Substitutions in a minibinder against a DUF1330 protein

The site on the DUF1330 domain-containing protein from Nocardioides sp. cx-173 posed a mixed chemical problem. It spanned a helix, several strands and their loops, where nonpolar side chains lay among charged and polar groups. A binder had to cover the greasy parts without taking water from polar groups and leaving them unpaired. All structures and effects on binding described here were a prediction model's presumably reasonable guesses, and none was measured.

Target sequence: MARGYVIAHYQAVHDPQGMEQYAKAAMPVLAEHGGRVIVAETAASVVEGDAWTSAQLVVIEFDSVDAARTWYDSPGYQAARAFRQASAECEVMIVSGFEPPQASKVFRSPGRPC

Starting binder, a helical design of 73 residues: NERIEKFAESFAEVALDIVGDPEYADEIQAFAQSVVAEALEKQGDSDNFIFYLFLAFMRIVQRLLEKKKAEQQ

The two are predicted to dock like this:
């Protein structure tokens, strides 16, 4: 099963104490849902492109996309999210890890269109 | 600086609450001191370290919860 990833790109943080409140409220909810912070970058090296307005990026890994969505939609996280939204400008997306097709599926039905 | 130390202490309190066992308090405090030292060395701007603190304290929480489970077996 493909893992799920939450990618948060921070354009601006204008209230560091509000971000502390966010992090404190979000830590127990993240632990409860099995979220694993695997990237917390504050000074990313932008090597190409002009669209990156800030070098701050967080990536959180979950066992699946559904687990990530359950976490995001949970009442606990949504309460914590209010602190983040009041304190920072941030874009968030949930993506699936890459799971390539297995070779045996390609050869299953001779003559059938894919 | 004093802001980084105050944030690290605040995160350490939350981490200890999540782990739920006061025997880990000294380990969490020692970890907090090392994270403060790293944050001061890497930058000087307190706004940029919040994500280092978040990541660091989530990893110690995850590690201590696994250690606690292993000790109860």
């Amino acid at each position: 099963m493909a893992r799920g990833y939450v990618i948060a790109h921070y354009q601006a943080v204008h209230d560091p104490q509000g971000m502390e409140q966010y992090a404190k409220a979000a830590m127990p909810v993240l632990a409860e849902h099995g979220g694993r912070v695997i990237v917390a970058e504050t000074a990313a090296s932008v090597v190409e492109g002009d669209a990156w307005t800030s070098a701050q990026l967080v990536v959180i890994e979950f066992d699946s996309v559904d687990a990530a969505r359950t976490w995001y939609d949970s009442p606990g996280y949504q309460a914590a999210r209010a602190f983040r939204q009041a304190s920072a400008e941030c874009e968030v997306m949930i993506v699936s890890g890459f799971e390539p097709p297995q070779a045996s599926k390609v050869f299953r039905s001779p003559g059938r269109p894919c | 600086n004093e802001r980084i130390e105050k944030f690290a202490e605040s995160f350490a309190e939350v981490a200890l609450d999540i782990v739920g066992d006061p025997e880990y308090a000294d380990e969490i405090q020692a970890f907090a001191q090392s994270v403060v030292a790293e944050a001061l060395e890497k930058q000087g701007d307190s706004d940029n370290f919040i994500f280092y603190l978040f990541l660091a304290f989530m990893r110690i929480v995850q590690r201590l919860l696994e250690k606690k489970k292993a000790e109860q077996q």

Each trial applied substitutions to the best design so far, the incumbent, and was compared with it.

Trial 1. Binder helix 3 received L to V at position 55 and M to L at position 58. The original leucine had rested on target A40, and the methionine on target M27 and L30. The pair was predicted to be harmless but no improvement, so the incumbent stayed. The valine still met target A40, the new leucine lay against target M27 and V37, and binder E66 gained a salt bridge to target R36. These conservative exchanges probably traded one adequate nonpolar fit for another.

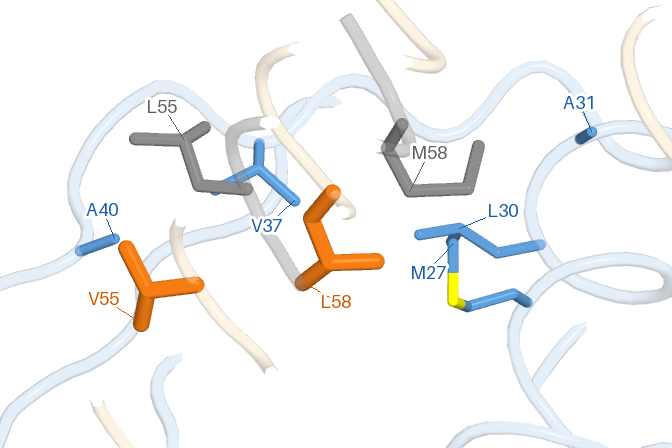
M to L at position 58 and L to V at position 55, with old side chains in gray, new ones in orange, and target M27, L30, A31, V37 and A40 in blue. Throughout, dashed lines are the polar contacts of just the one model drawn; some don't hold up in repeat predictions, and the text doesn't count them.

Trial 2. M to V at position 58 was paired with V to F at position 61, both in helix 3. The methionine had covered target M27 and L30, while the original valine only grazed target M27. The model predicted a harmful effect, and the variant was dropped. It could not be placed reliably on the target, so no new contacts could be read. Lost reach at position 58 or crowding at position 61 might have been responsible.

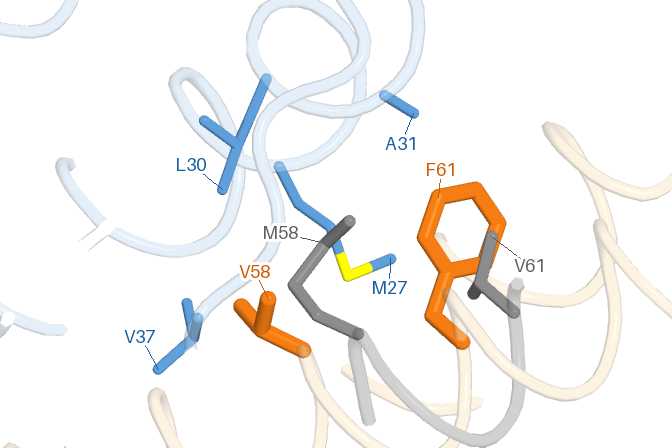
M to V at position 58 and V to F at position 61, near target M27, L30, A31 and V37.

Trial 3. The substitutions were S to T at position 10 and A to M at position 15 in helix 1, with V to Q at position 61. The serine had hydrogen-bonded to target E20 and K24, and the other two had brushed target M27. Together they were predicted to be harmful and were not kept. No dependable bound structure emerged, which left the cause unresolved.

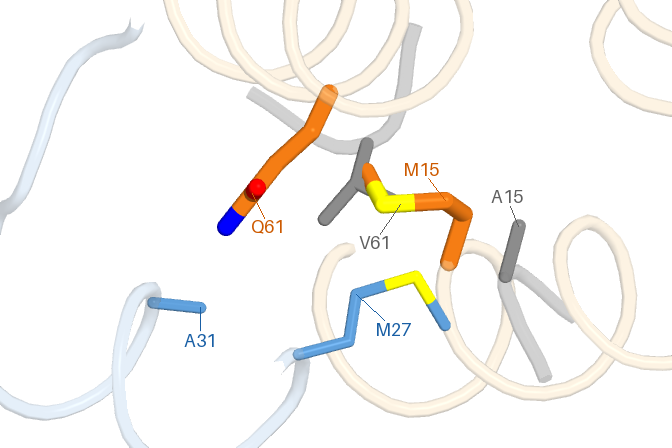
V to Q at position 61 and A to M at position 15, beside target M27 and A31.

Trial 4. Helix 1 took F to W at position 11 and V to L at position 14, and helix 3 took I to A at position 50. On the target, the phenylalanine had contacted A23 and K24, the valine K24 and M27, and the isoleucine, faintly, P16, M19 and E20. The predicted effect was neutral, leaving the incumbent in place. The tryptophan spread over target E20, A23 and M27, the leucine kept the valine's partners, and the alanine just reached target P16. This face seemed to accept larger nonpolar groups, although gains and losses could have cancelled.

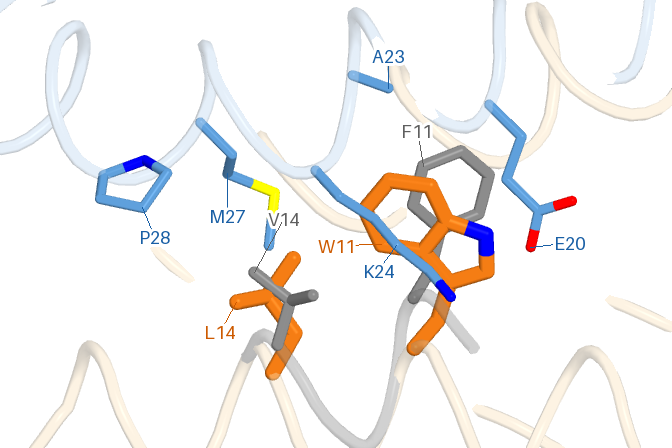
F to W at position 11 and V to L at position 14, with target E20, A23, K24, M27 and P28.

Trial 5. The only substitution was L to S at position 55, where the leucine had leaned on target A40. It was predicted to be helpful, and this design became the incumbent. The serine sat lightly against target V37 and A40, while binder S10 gained packing with target K24 and binder N48 with target T42. Since valine had also been tolerated here, a large nonpolar group appeared unnecessary. A small polar one may have let the helix settle better against the target's strands.

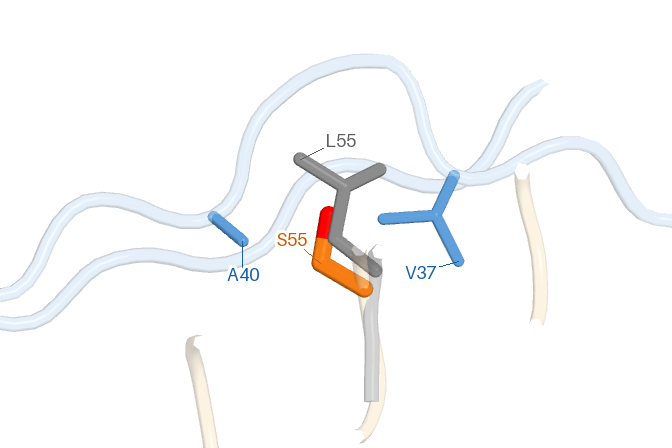
L to S at position 55, next to target V37 and A40.

Trial 6. This trial combined V to I at position 14, D to E at position 47 and M to L at position 58. The valine had touched target K24 and M27, the aspartate in helix 3 target P16, and the methionine target M27, L30, A31 and V37. The combination came out as harmful in the prediction and was discarded. The isoleucine kept the same partners, the glutamate moved to target V13, and the leucine held only target L30 and V37. Binder I50 picked up target P16, and binder F57 target M27. Reduced coverage at position 58 was a possible cause, but leucine had been tolerated there in trial 1, so the blame remained uncertain.

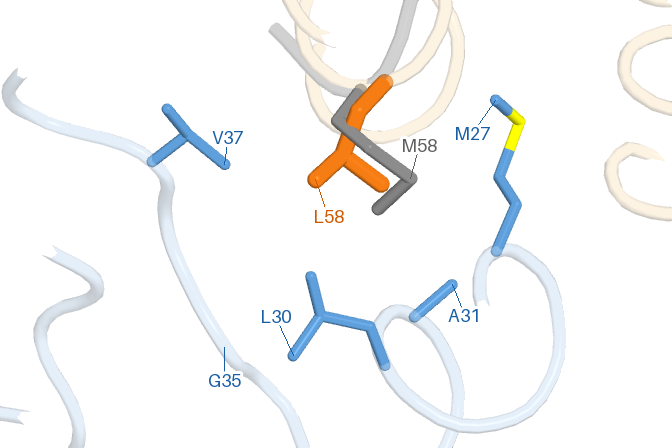
M to L at position 58, among target M27, L30, A31, G35 and V37.

Trial 7. F to Y at position 11 came with D to E at position 47 and Y to F at position 52. The old phenylalanine had lain across target E20, A23, K24 and M27, and the aspartate against target P16. The old tyrosine, in helix 3, had no persistent partner in the incumbent. The set was predicted to be helpful, and all three were carried forward. In a shifted pose, binder Y11 packed against target E20 and hydrogen-bonded to its backbone, binder F52 met target T42, and binder E47 made no lasting contact. Binder F7 moved from target E20 to P16, binder V14 from target M27 to E20, and binder I50 reached target V13. The new hydroxyl may have anchored helix 1 in this position, though its contribution was not isolated.

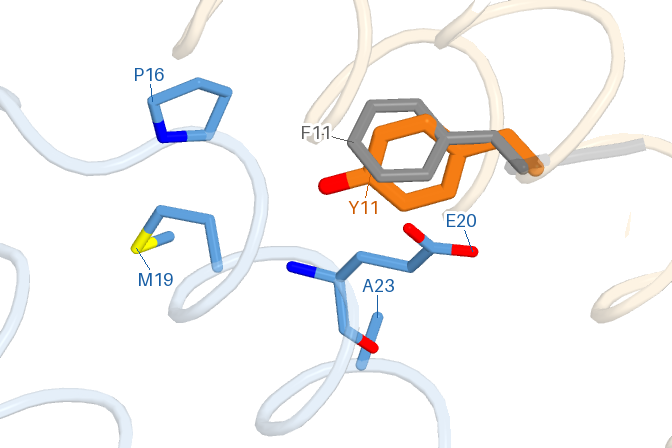
F to Y at position 11, with target P16, M19, E20 and A23 and the old binder overlaid on the new pose.

Trial 8. S to G at position 10 was made alongside F to R at position 51. The serine had hydrogen-bonded to target E20, and the helix 3 phenylalanine had nestled among target Y10, V13, T42, Q56 and V58. Predicted to be very harmful, the pair was rejected. The model found no trustworthy binding arrangement. Removing a hydrogen bond and putting a charge into a partly nonpolar pocket were both plausible causes.

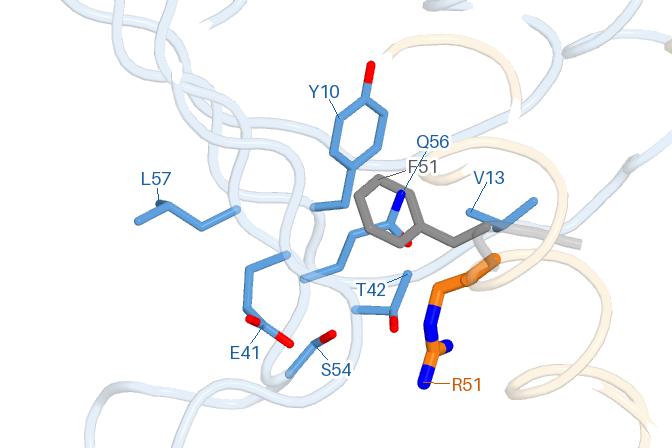
F to R at position 51, with target Y10, V13, E41, T42, S54, Q56 and L57.

Trial 9. Helix 3 received F to S at position 52, F to Y at position 54 and L to G at position 65. Binder F52 had rested on target T42, binder F54 on target Y10, M19, Y22 and A23, and the leucine had skimmed target A31. A strongly harmful effect was predicted, and the incumbent stood. The complex was too uncertain to yield contacts. The added hydroxyl might have been buried without a partner, the serine gave up an aromatic surface, and glycine tends to loosen helices, but these possibilities could not be separated.

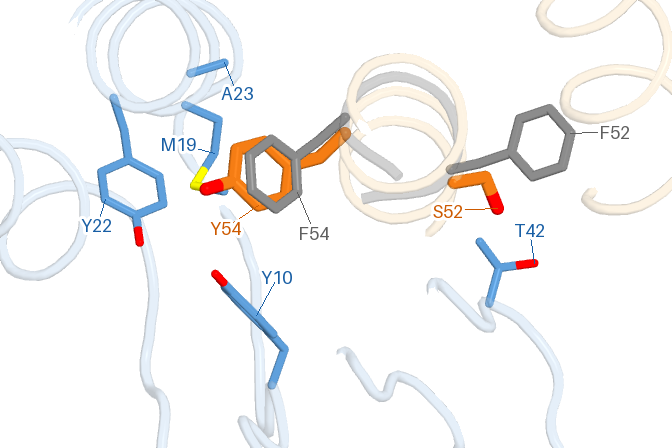
F to Y at position 54 and F to S at position 52, with target Y10, M19, Y22, A23 and T42 and the variant overlaid on the earlier pose.

Trial 10. S to A at position 10 was combined with F to V at position 54. The serine had bonded to target E20, and the ring had contacted target Y10, M19, Y22 and A23. This variant was predicted to be very harmful to binding and was set aside. The alanine had no stable partner, and the valine reached only target A23. The pose moved, undoing the contacts that binder F7, V14 and I50 had gained in trial 7. Valine was probably too small to replace the ring, although the missing serine hydroxyl could also have explained the loss.

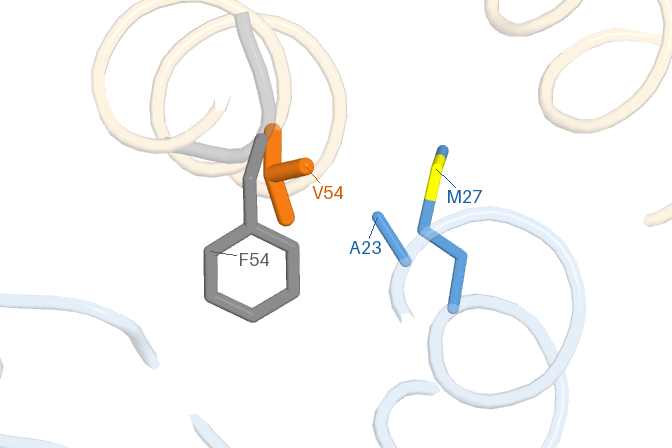
F to V at position 54, with target A23 and M27 and the old binder overlaid on the new pose.

Trial 11. The substitutions were V to I at position 14 and E to A at position 71. The valine had sat against target E20 and K24, while the glutamate, near the end of helix 3, had no regular target contact. The prediction rated them helpful, and both entered the incumbent. The isoleucine kept both partners, the alanine stayed free of the target, and binder F7 regained target E20. The extra methyl group may have better covered the nonpolar stems of the two charged target residues, or alanine may have steadied its helix. Isoleucine had also been part of the unsuccessful trial 6, so any benefit from it might have depended on context.

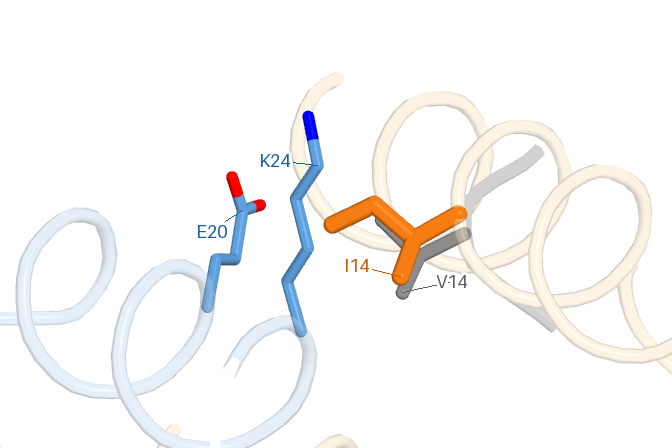
V to I at position 14, beside target E20 and K24.

Trial 12. Helix 3 took F to L at position 57 and E to L at position 66. The phenylalanine had pressed on target A23, and the glutamate had lightly touched target R36. The predicted result was very harmful, so neither was retained. Binder L57 scarcely reached target A23, and binder L66 found no steady partner. Binder I18 gained target M27, while binder F7 lost target E20. Poorer cover of the target helix and removal of a negative charge near an arginine could each have contributed.

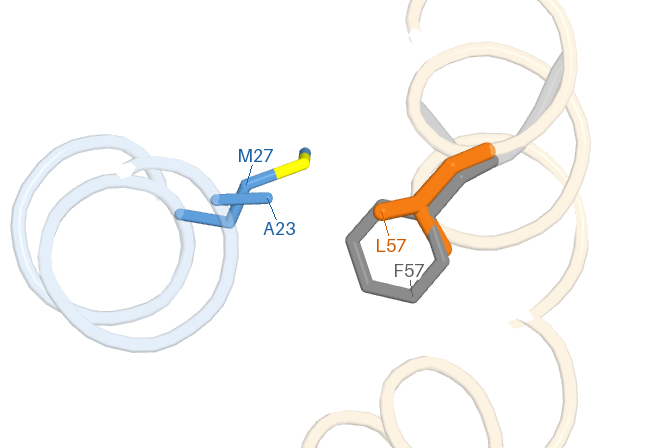
F to L at position 57, near target A23 and M27.

Trial 13. F to M at position 52 accompanied Q to D at position 62 in helix 3. The ring had contacted target T42, and the glutamine had lain along target R36 and V37, hydrogen-bonding to the latter's backbone. The pair was predicted to be severely harmful and was dropped. The methionine made no sustained contact, and the aspartate only grazed target G35 and R36. The binder shifted, its F7 leaving target P16 and Q17 and its Y11 losing its packing on target E20. Aspartate is shorter than glutamine and lacks its amide donor, which might explain the lost backbone bond, but the removed ring could have mattered too.

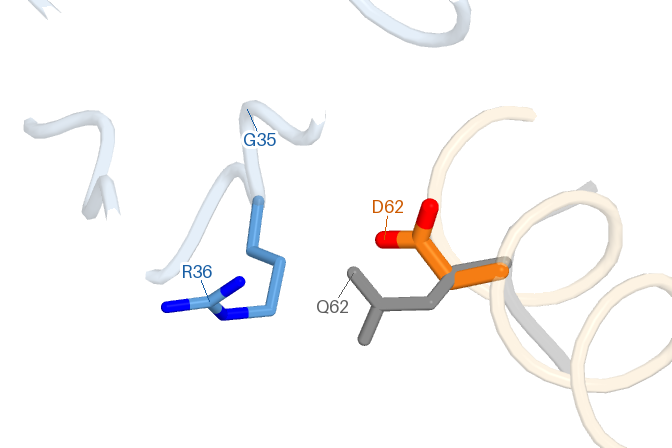
Q to D at position 62, with target G35 and R36 and the old binder overlaid on the new pose.

Trial 14. S to G at position 10 was tried alone, replacing the serine that hydrogen-bonded to target E20. This single substitution was predicted to be very harmful, and the serine stayed. Glycine made no lasting target contact, and no other contacts were gained or lost. The cost probably came from the missing hydrogen bond, perhaps with added flexibility in helix 1. It also suggested that the serine's removal could have accounted for much of the damage in trials 8 and 10.

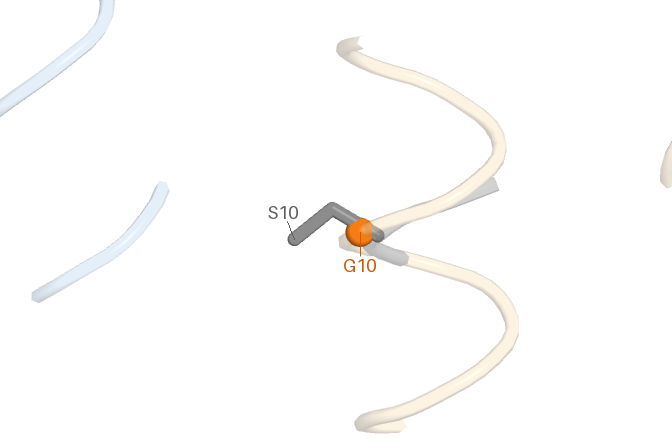
S to G at position 10, with the old binder overlaid on the new pose and no target residue close enough to be drawn.

Trial 15. Q to Y at position 43 in helix 2 was paired with E to D at position 66. The glutamine had no consistent target partner, and the glutamate had only brushed target R36. A helpful effect was predicted, making this the new incumbent. The tyrosine lay against target T42, and the aspartate formed a salt bridge with target R36. Binder N48 gained a hydrogen bond to target Q56, binder F51 reached target E41 and binder F57 target M27, while binder F54 lost target Y10. The ring may have extended the interface and the shorter acid may have placed its charge better, but neither was tested alone.

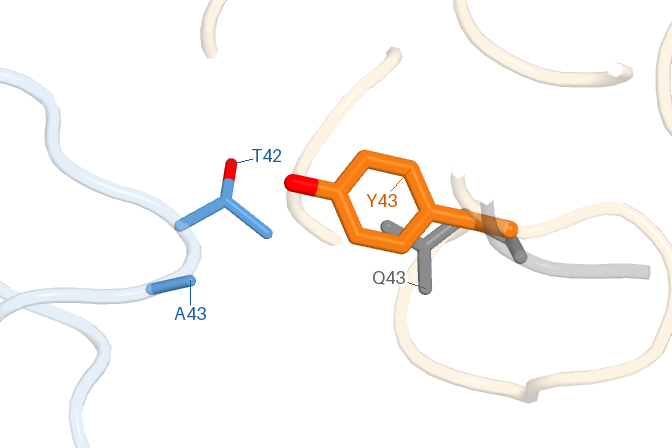
Q to Y at position 43, next to target T42 and A43.

Trial 16. Helix 3 received I to M at position 50, F to Y at position 52 and D to F at position 66. The isoleucine had contacted target V13 and P16, the old phenylalanine target T42, and the aspartate had paired with target R36. The three were predicted to be very harmful together, and the incumbent remained. The methionine added target M19, but the tyrosine hardly touched target T42 and binder F66 had no stable partner. Binder F54 lost target M19 and binder F57 target A23, though binder Y43 and N48 made new interactions with target T42. The broken salt bridge was a likely contributor, and the methionine may also have displaced binder F54.

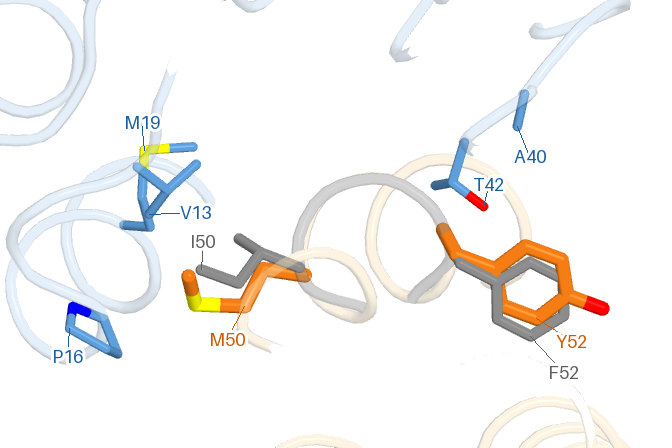
I to M at position 50 and F to Y at position 52, with target V13, P16, M19, A40 and T42 and the old binder overlaid on the new pose.

Trial 17. S to G at position 10 and F to R at position 51 were repeated on the newer incumbent. The serine had bonded to target E20, and the ring had been surrounded by target Y10, V13, E41, T42, Q56 and V58. The prediction was again strongly harmful, and the pair was rejected. Glycine had no steady contact, while arginine retained only target Y10 and Q56, hydrogen-bonding to the latter. The pose shifted, with binder Y11 and I14 losing their packing on target E20 and binder I14, I18 and F54 meeting target M27. Arginine appeared to fill the pocket poorly, but its own cost was unknown because glycine alone had been so damaging.

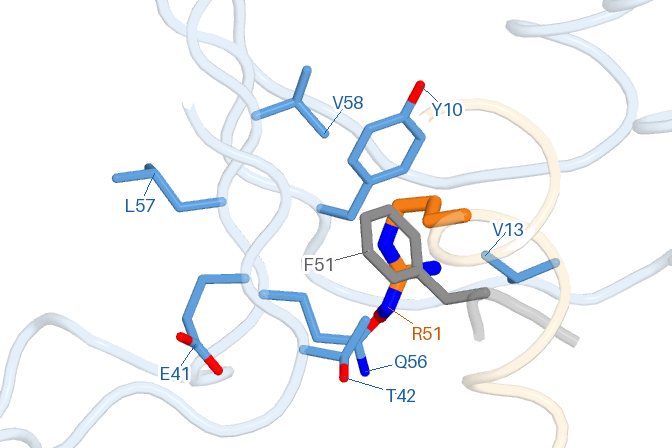
F to R at position 51, among target Y10, V13, E41, T42, Q56, L57 and V58.

The best design overall came from trial 15 and was predicted to be far better than the start. It carried the substitutions of trials 5, 7, 11 and 15, which gave the binder Y11, I14, Y43, E47, F52, S55, D66 and A71, and its interface was modelled with confidence.

Final binder sequence: NERIEKFAESYAEIALDIVGDPEYADEIQAFAQSVVAEALEKYGDSENFIFFLFSAFMRIVQRLLDKKKAAQQ

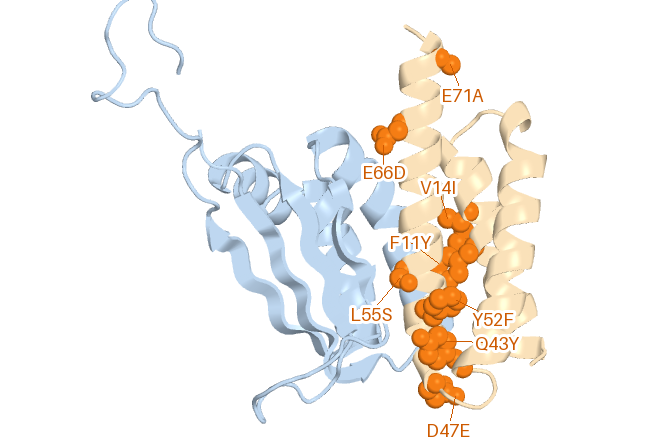
The whole final complex, with the target in pale blue, the binder in pale orange, and side chains that differ from the start as orange spheres.

The predictions favored an aromatic and nonpolar core on binder helix 3. Binder F51 filled the pocket around target Y10, V13 and V58, while binder F54 and F57 covered the target helix from M19 to M27, flanked by binder I50, M58 and V61. Binder Y43 and F52 both set rings against target T42. On helix 1, binder F7, Y11, I14 and I18 supplied bulky side chains along the target helix from P16 to P28.

Around that core, the predictions favored well-placed polar groups. The clearest evidence, from single substitutions, supported serine at binder position 10, bonding to target E20, and serine over leucine at position 55, facing target A40. Less directly supported were amides at binder positions 48 and 62, for target Q56 and the backbone of target V37, and an acid at position 66 for target R36. The predictions argued most clearly against glycine at binder position 10. With the caution that these changes came in combinations, they also disfavored a charge at position 51, replacing the phenylalanines at 52, 54 and 57, aspartate at 62, and a nonpolar residue at 66.